Minibinder variants against an AraC family transcriptional regulator

The target was an AraC family transcriptional regulator from Enterobacterales.

Target sequence: MNTSASLVPGVFHFLQHGNVTSQDWQALCQAITTASLKLHWQPDTLGLTTAPVICEHTGNRLYQFDNTLMGLGMLGFNGERITHQAGDPFILYQRQTPYALIRCDTRGYPYHWLVMVVLLLANTQCPTTWTIESDIPVKQWRKVAHWLTHHCQLPVSPLC

Starting minibinder, 71 residues: MNEEIKKLIKKIEKAAEEYYEKYGDPALDFAAFRLDHFGKHFKDPKDLVKYAIDFLQDFSPEQIEILKELV

Computed backbone of the complex, before any changes:
Amino acid sequence: MNTSASLVPGVFHFLQHGNVTSQDWQALCQAITTASLKLHWQPDTLGLTTAPVICEHTGNRLYQFDNTLMGLGMLGFNGERITHQAGDPFILYQRQTPYALIRCDTRGYPYHWLVMVVLLLANTQCPTTWTIESDIPVKQWRKVAHWLTHHCQLPVSPLC
Amino acid sequence: MNEEIKKLIKKIEKAAEEYYEKYGDPALDFAAFRLDHFGKHFKDPKDLVKYAIDFLQDFSPEQIEILKELV
Repeated sequence: MNTSASLVPGVFHFLQHGNVTSQDWQALCQAITTASLKLHWQPDTLGLTTAPVICEHTGNRLYQFDNTLMGLGMLGFNGERITHQAGDPFILYQRQTPYALIRCDTRGYPYHWLVMVVLLLANTQCPTTWTIESDIPVKQWRKVAHWLTHHCQLPVSPLC
Repeated sequence: MNEEIKKLIKKIEKAAEEYYEKYGDPALDFAAFRLDHFGKHFKDPKDLVKYAIDFLQDFSPEQIEILKELV
């Protein structure tokens, strides 16, 4: 046992306040697709050695980095279960649901980088739709925001 | 979660694997995911019925026909 417990940041809470129009949802999904492809093919631009492995919600099957992360008024993914990189599945809805407050504990696994990408883009493009809180250090949020702005040409507003 | 809902989710997950292999389309994975997400919160079957009506609005007629065959 270590002399102190380590806490791994990776817990996200987000509350959806309303619906996203079809036009705004389409634009958001296009931005997410752009960023996810950049992350997949050029993870070194974010300082990552390898791209996060992205799976469907159970963690059992790989998704392709195109438009398979999203459809039917939702976006969703997890990490890979067989390599012990799956946490809570991440889910985002176009239309508000009765369970509008979502907690996603990524356990700090590599897919959390894509969660941060999605939440920054959602906050920027739909600025009144979600309230987002996390235990992620401000420095990491700034790193992803800088990456989106300068490497993906997708300028973002700060969360903090 | 209701045991019949768990069984339905498993059926949809199996169909989703086949559908994705055939078409490269994750629509049925999202069906299973939405039911799994909302099924954990329902204690009253009436809540699930209300949600099911809203749930089906997002699927194409072809996808609805596939889901109907699983029920």

All structures and binding effects described here were computed, and none was measured.

In the first step, the model indicated that Asp29→Glu, in the binder's second helix, greatly weakened the interface. Asp29 had formed a salt bridge with target Arg61 while lying near the like-charged target Glu56. Glutamate kept the charge, yet the variant could not be placed reliably, suggesting that the extra length was poorly tolerated. The starting design remained the current lead.

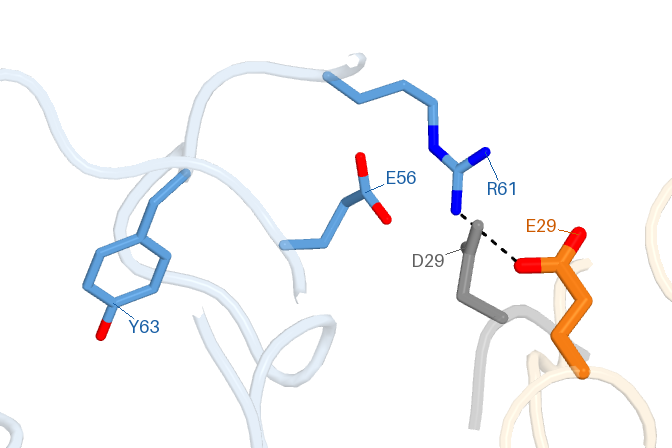
Asp29→Glu, with the old side chain in gray, the new one in orange, and target Glu56, Arg61 and Tyr63 in blue. The close-ups each come from a single predicted structure, whose polar contacts are dashed; a bond that most other predictions lack is treated as absent in the text.

The next change was Phe42→Ser, in a binder loop, and the predicted hold on the target became tighter. Both side chains only grazed target Tyr99, so their contacts did not explain the gain. Elsewhere, binder Phe38 traded target Tyr93 for Pro98, and binder Arg34 was no longer near the like charge of target Arg95. This variant became the current lead.

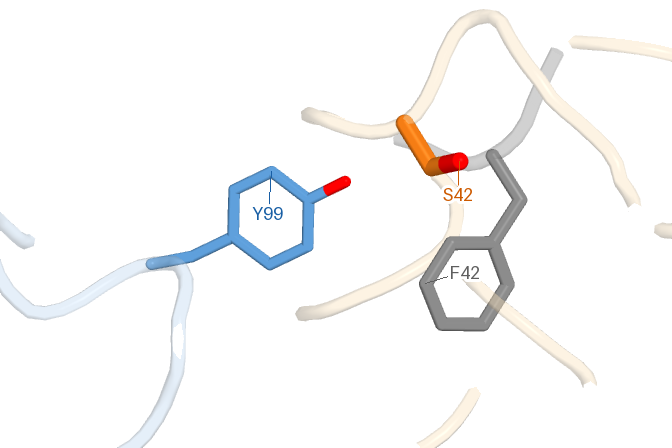
Phe42→Ser beside target Tyr99.

The Ala32→Tyr variant was expected to bind far more weakly than the current lead. Ala32, in the second helix, had only brushed target His57, and with tyrosine no dependable binding arrangement emerged. The position may have had little room for a larger side chain.

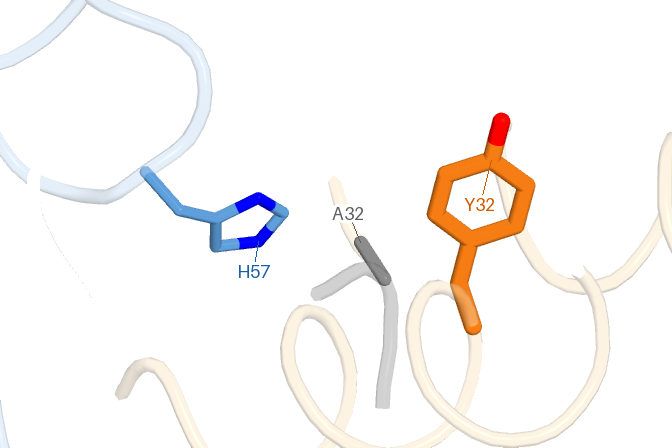
Ala32→Tyr beside target His57.

Computationally, the binder carrying Arg34→Leu compared very unfavorably with the current lead. From the second helix, Arg34 had hydrogen-bonded to the backbone of target Leu72 and rested against target Met74 and Tyr93. The leucine variant had no reliable placement, so hydrophobicity alone appeared insufficient here.

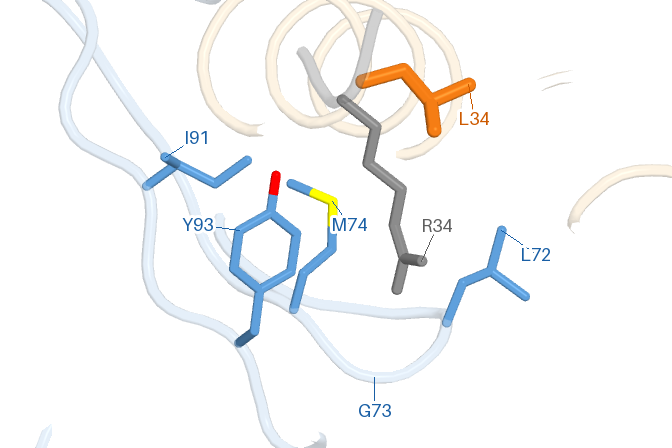
Arg34→Leu, overlaid on the earlier design's pose, with target Leu72, Met74 and Tyr93.

Arg34→Asn left predicted binding about unchanged. Asparagine gave up the contacts with target Leu72 and Met74, but stayed against target Tyr93 and formed a hydrogen bond to it. Among other shifts, binder Tyr20 gained a hydrogen bond to target Thr68, while binder Phe33 lost contact with target Met74. Gains and losses may have balanced, and the current lead kept arginine.

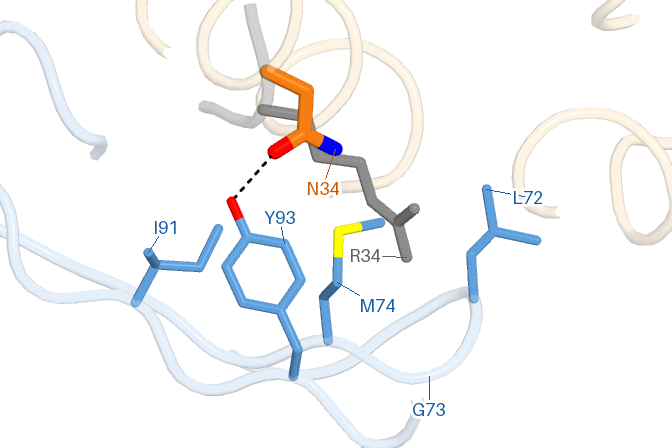
Arg34→Asn with target Leu72, Met74 and Tyr93.

According to the model, Phe30→Ile weakened the interface sharply. Phe30, in the second helix, had lain along target Leu69, Met70, Gly71, Leu72 and Met74. Isoleucine no longer reached Leu69 or Met70, and binder Arg34 lost its hydrogen bond to the target backbone. A smaller, branched side chain probably could not cover this stretch as the flat ring had.

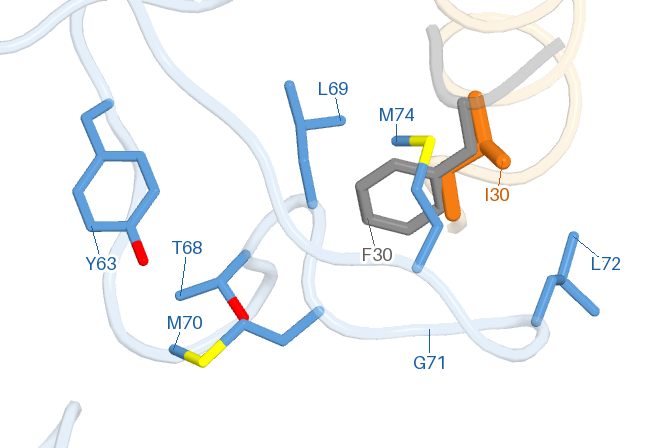
Phe30→Ile with target Leu69, Met70, Gly71, Leu72 and Met74.

With Tyr20→Ser, in the first helix, the binder's modelled hold became much looser. Tyr20 had made only glancing contact with target Arg61 in the current lead, yet the serine variant yielded no trustworthy complex. That light contact did not account for so large an effect.

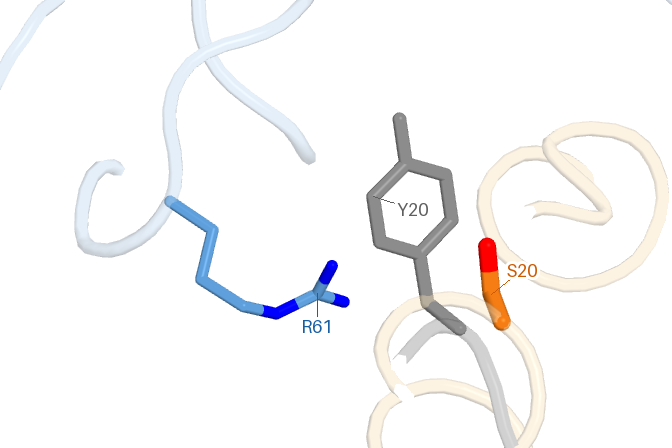
Tyr20→Ser, overlaid on the earlier design's pose, with target Arg61.

The Ala27→Thr variant was predicted to bind more weakly than the current lead. Ala27, in the second helix, had scarcely met target Leu72, whereas threonine pressed against it, and binder Glu13 lost contact with target Thr58. The added packing brought no net benefit, perhaps because a beta-branched residue suits a helix less well than alanine.

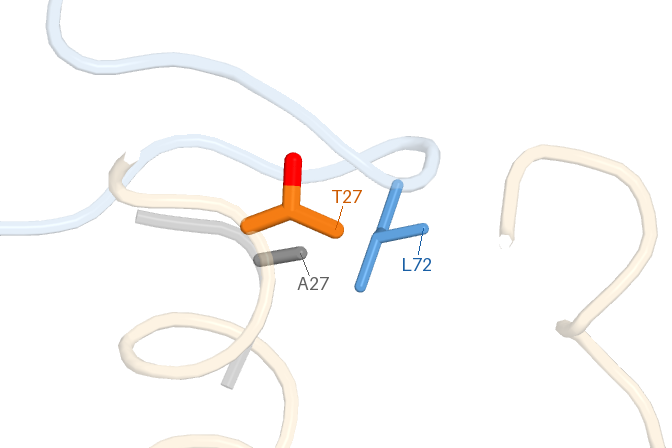
Ala27→Thr beside target Leu72.

In the calculations, the binder carrying His41→Phe bound far less favorably than the current lead. His41, at the end of the second helix, had leaned on target Tyr99. Phenylalanine also offered a ring, but the variant's position on the target became uncertain. The loss of the ring's polar atoms may have mattered, although no hydrogen bond from His41 had been seen.

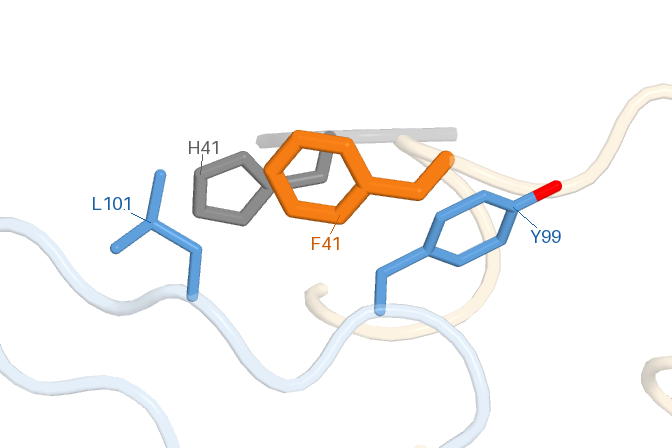
His41→Phe with target Tyr99 and Leu101.

Phe59→Ile, in a binder loop, greatly weakened predicted binding. Both residues sat against target Leu72, so the local contacts offered little explanation. Farther away, binder Glu13 lost its hydrogen bond to target His57 and its contact with target Thr58, while binder Asp47 met target Pro98, possibly reflecting a shift in how the binder sat.

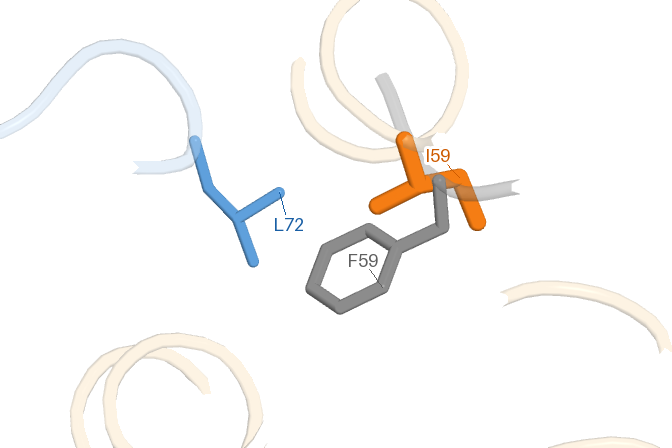
Phe59→Ile beside target Leu72.

The model gave Asp29→Thr a much weaker interface. Threonine removed the charge that had paired with target Arg61, and no credible placement was found. Since glutamate had also fared badly, the site seemed to need both the charge and the short reach of aspartate, despite the nearby target Glu56.

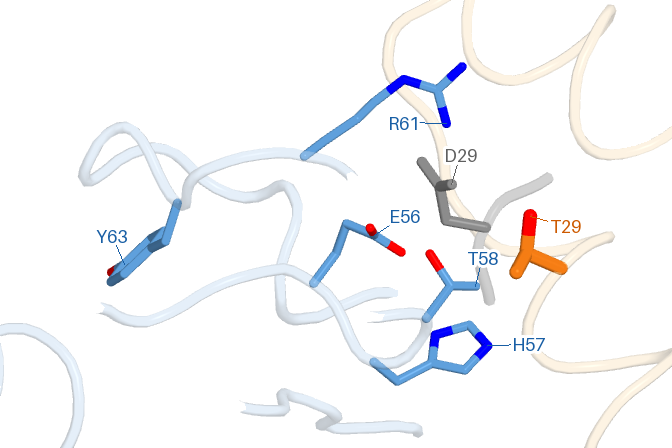
Asp29→Thr with target Glu56, His57, Thr58, Arg61 and Tyr63.

Another step made the change Pro26→Ser, in the loop before the second helix, and the computed hold was far looser. Proline had rested on target Thr68, whereas serine only skimmed that residue and target Arg61. Binder Phe38 also lost contact with target Pro98. Proline plausibly supplied both a nonpolar surface and a stiffer loop.

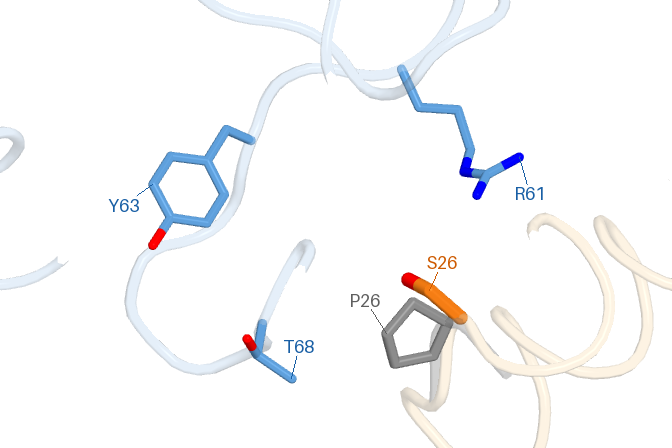
Pro26→Ser with target Arg61, Tyr63 and Thr68.

The Arg34→Phe variant was expected to bind far more strongly than the current lead. Phenylalanine gave up the hydrogen bond to the target Leu72 backbone but kept the packing against target Met74 and Tyr93. Binder Phe30 gained contact with target Leu75 and Gly76, and binder Ala27 with target Leu72, although binder Glu13 and His37 lost some contacts. Given the poor result with leucine and the neutral one with asparagine, the benefit probably came from the fit of a flat aromatic ring more than from hydrophobicity or removal of the charge. This variant, which also carried Ser42, became the current lead.

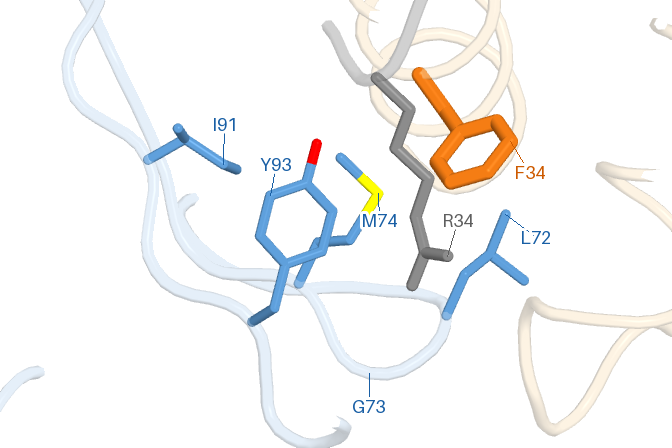
Arg34→Phe with target Leu72, Met74, Ile91 and Tyr93.

Computationally, the binder carrying Phe30→Tyr bound less favorably than the current lead. Tyrosine hydrogen-bonded to the backbone of target Thr68 and Met70 and touched target Leu72, but lost target Leu69, Leu75 and Gly76. Binder Phe34 also came away from target Met74. The new hydrogen bonds apparently did not repay the disturbed packing.

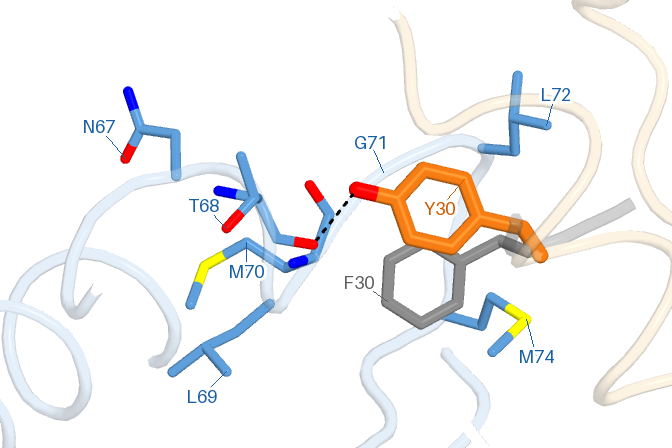
Phe30→Tyr with target Thr68, Leu69, Met70, Leu72 and Met74.

Ala32→Thr severely weakened predicted binding. Alanine had again been in only faint contact with target His57, and the threonine variant could not be positioned with any certainty. Together with the tyrosine result, this suggested that even modest added bulk was unwelcome.

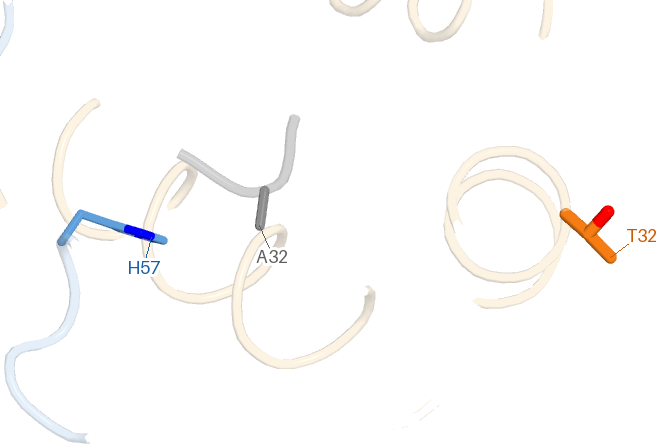
Ala32→Thr, overlaid on the earlier design's pose, with target His57.

In the model, Phe38→Leu weakened the interface by a wide margin. Phe38, in the second helix, had covered target loop residues Thr97, Pro98 and Tyr99. With leucine there was no convincing complex, perhaps because the smaller side chain could not span that surface.

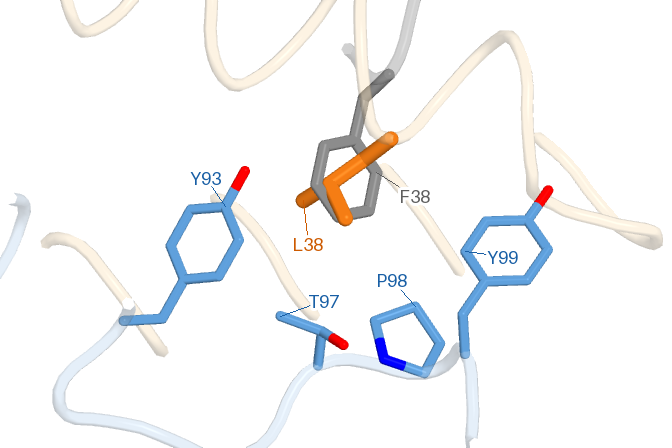
Phe38→Leu with target Tyr93, Thr97, Pro98 and Tyr99.

With His41→Tyr, the predicted hold was neither clearly tighter nor looser. Tyrosine lay against target Tyr99 as histidine had, while binder Phe38 lost contact with target Pro98. The contrast with phenylalanine suggested that a ring with a polar group suited this position, though the contacts did not show why. The current lead kept histidine.

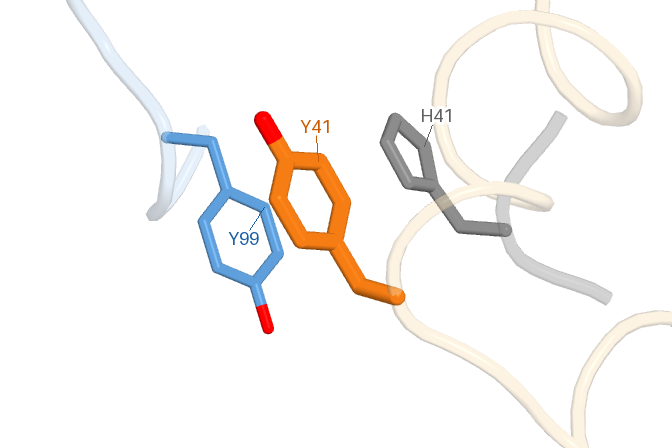
His41→Tyr beside target Tyr99.

The Phe30→Val variant was predicted to bind far more weakly than the current lead. The ring's broad footprint shrank to target Leu72 and Met74, and binder Pro26, Ala27 and Phe38 lost packing as well. As with isoleucine, a short branched side chain seemed unable to fill the site.

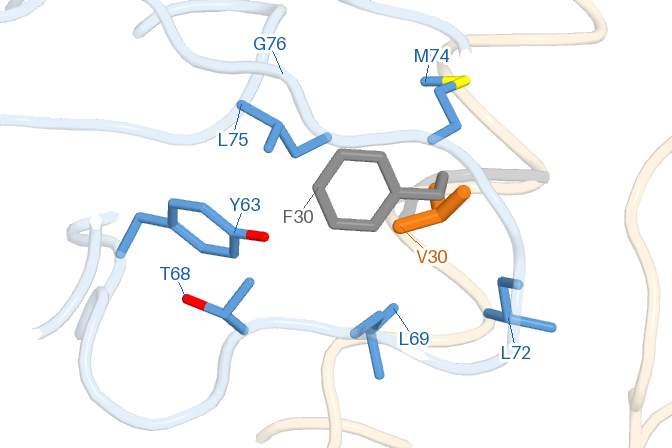
Phe30→Val with target Leu69, Leu72, Met74, Leu75 and Gly76.

The best design overall carried Phe42→Ser and Arg34→Phe. Its predicted binding was far better than that of the starting design, and its interface was modelled with confidence.

Final sequence: MNEEIKKLIKKIEKAAEEYYEKYGDPALDFAAFFLDHFGKHSKDPKDLVKYAIDFLQDFSPEQIEILKELV

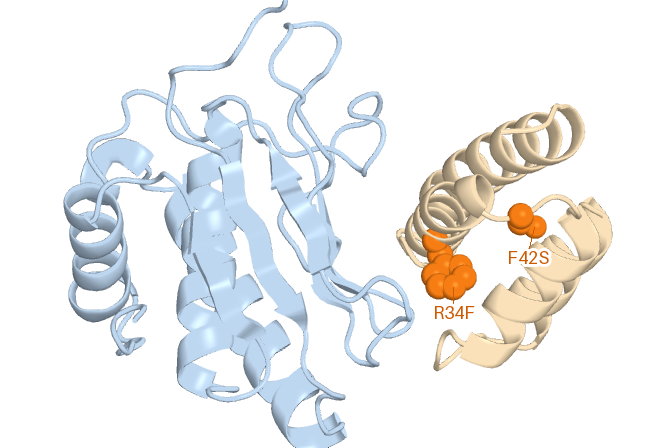
The whole final complex, with the target in pale blue, the binder in pale orange, and the changed side chains Phe34 and Ser42 as orange spheres.

Overall, the predictions favored an aromatic face on the binder's second helix. Phenylalanine was preferred at position 30, against the target stretch from Leu69 to Gly76, at 34, against target Met74 and Tyr93, and at 38, against target Thr97 to Tyr99. Position 41 accepted histidine or tyrosine beside target Tyr99. Binder Phe33, on a patch including target Met74 and Ile91, and binder His37, hydrogen-bonded to target Tyr93, completed this face but were never varied.

Around that face, the predictions favored a binder with Asp29 paired to target Arg61, Tyr20 and Pro26 against target Thr68, Phe59 against target Leu72, small alanines at 27 and 32, and serine over phenylalanine at 42. They disfavored aliphatic side chains at the phenylalanine sites tested, added bulk at the alanines, a longer or uncharged residue at 29, serine at 20 or 26, a hydroxyl on the ring at 30 and a wholly nonpolar ring at 41.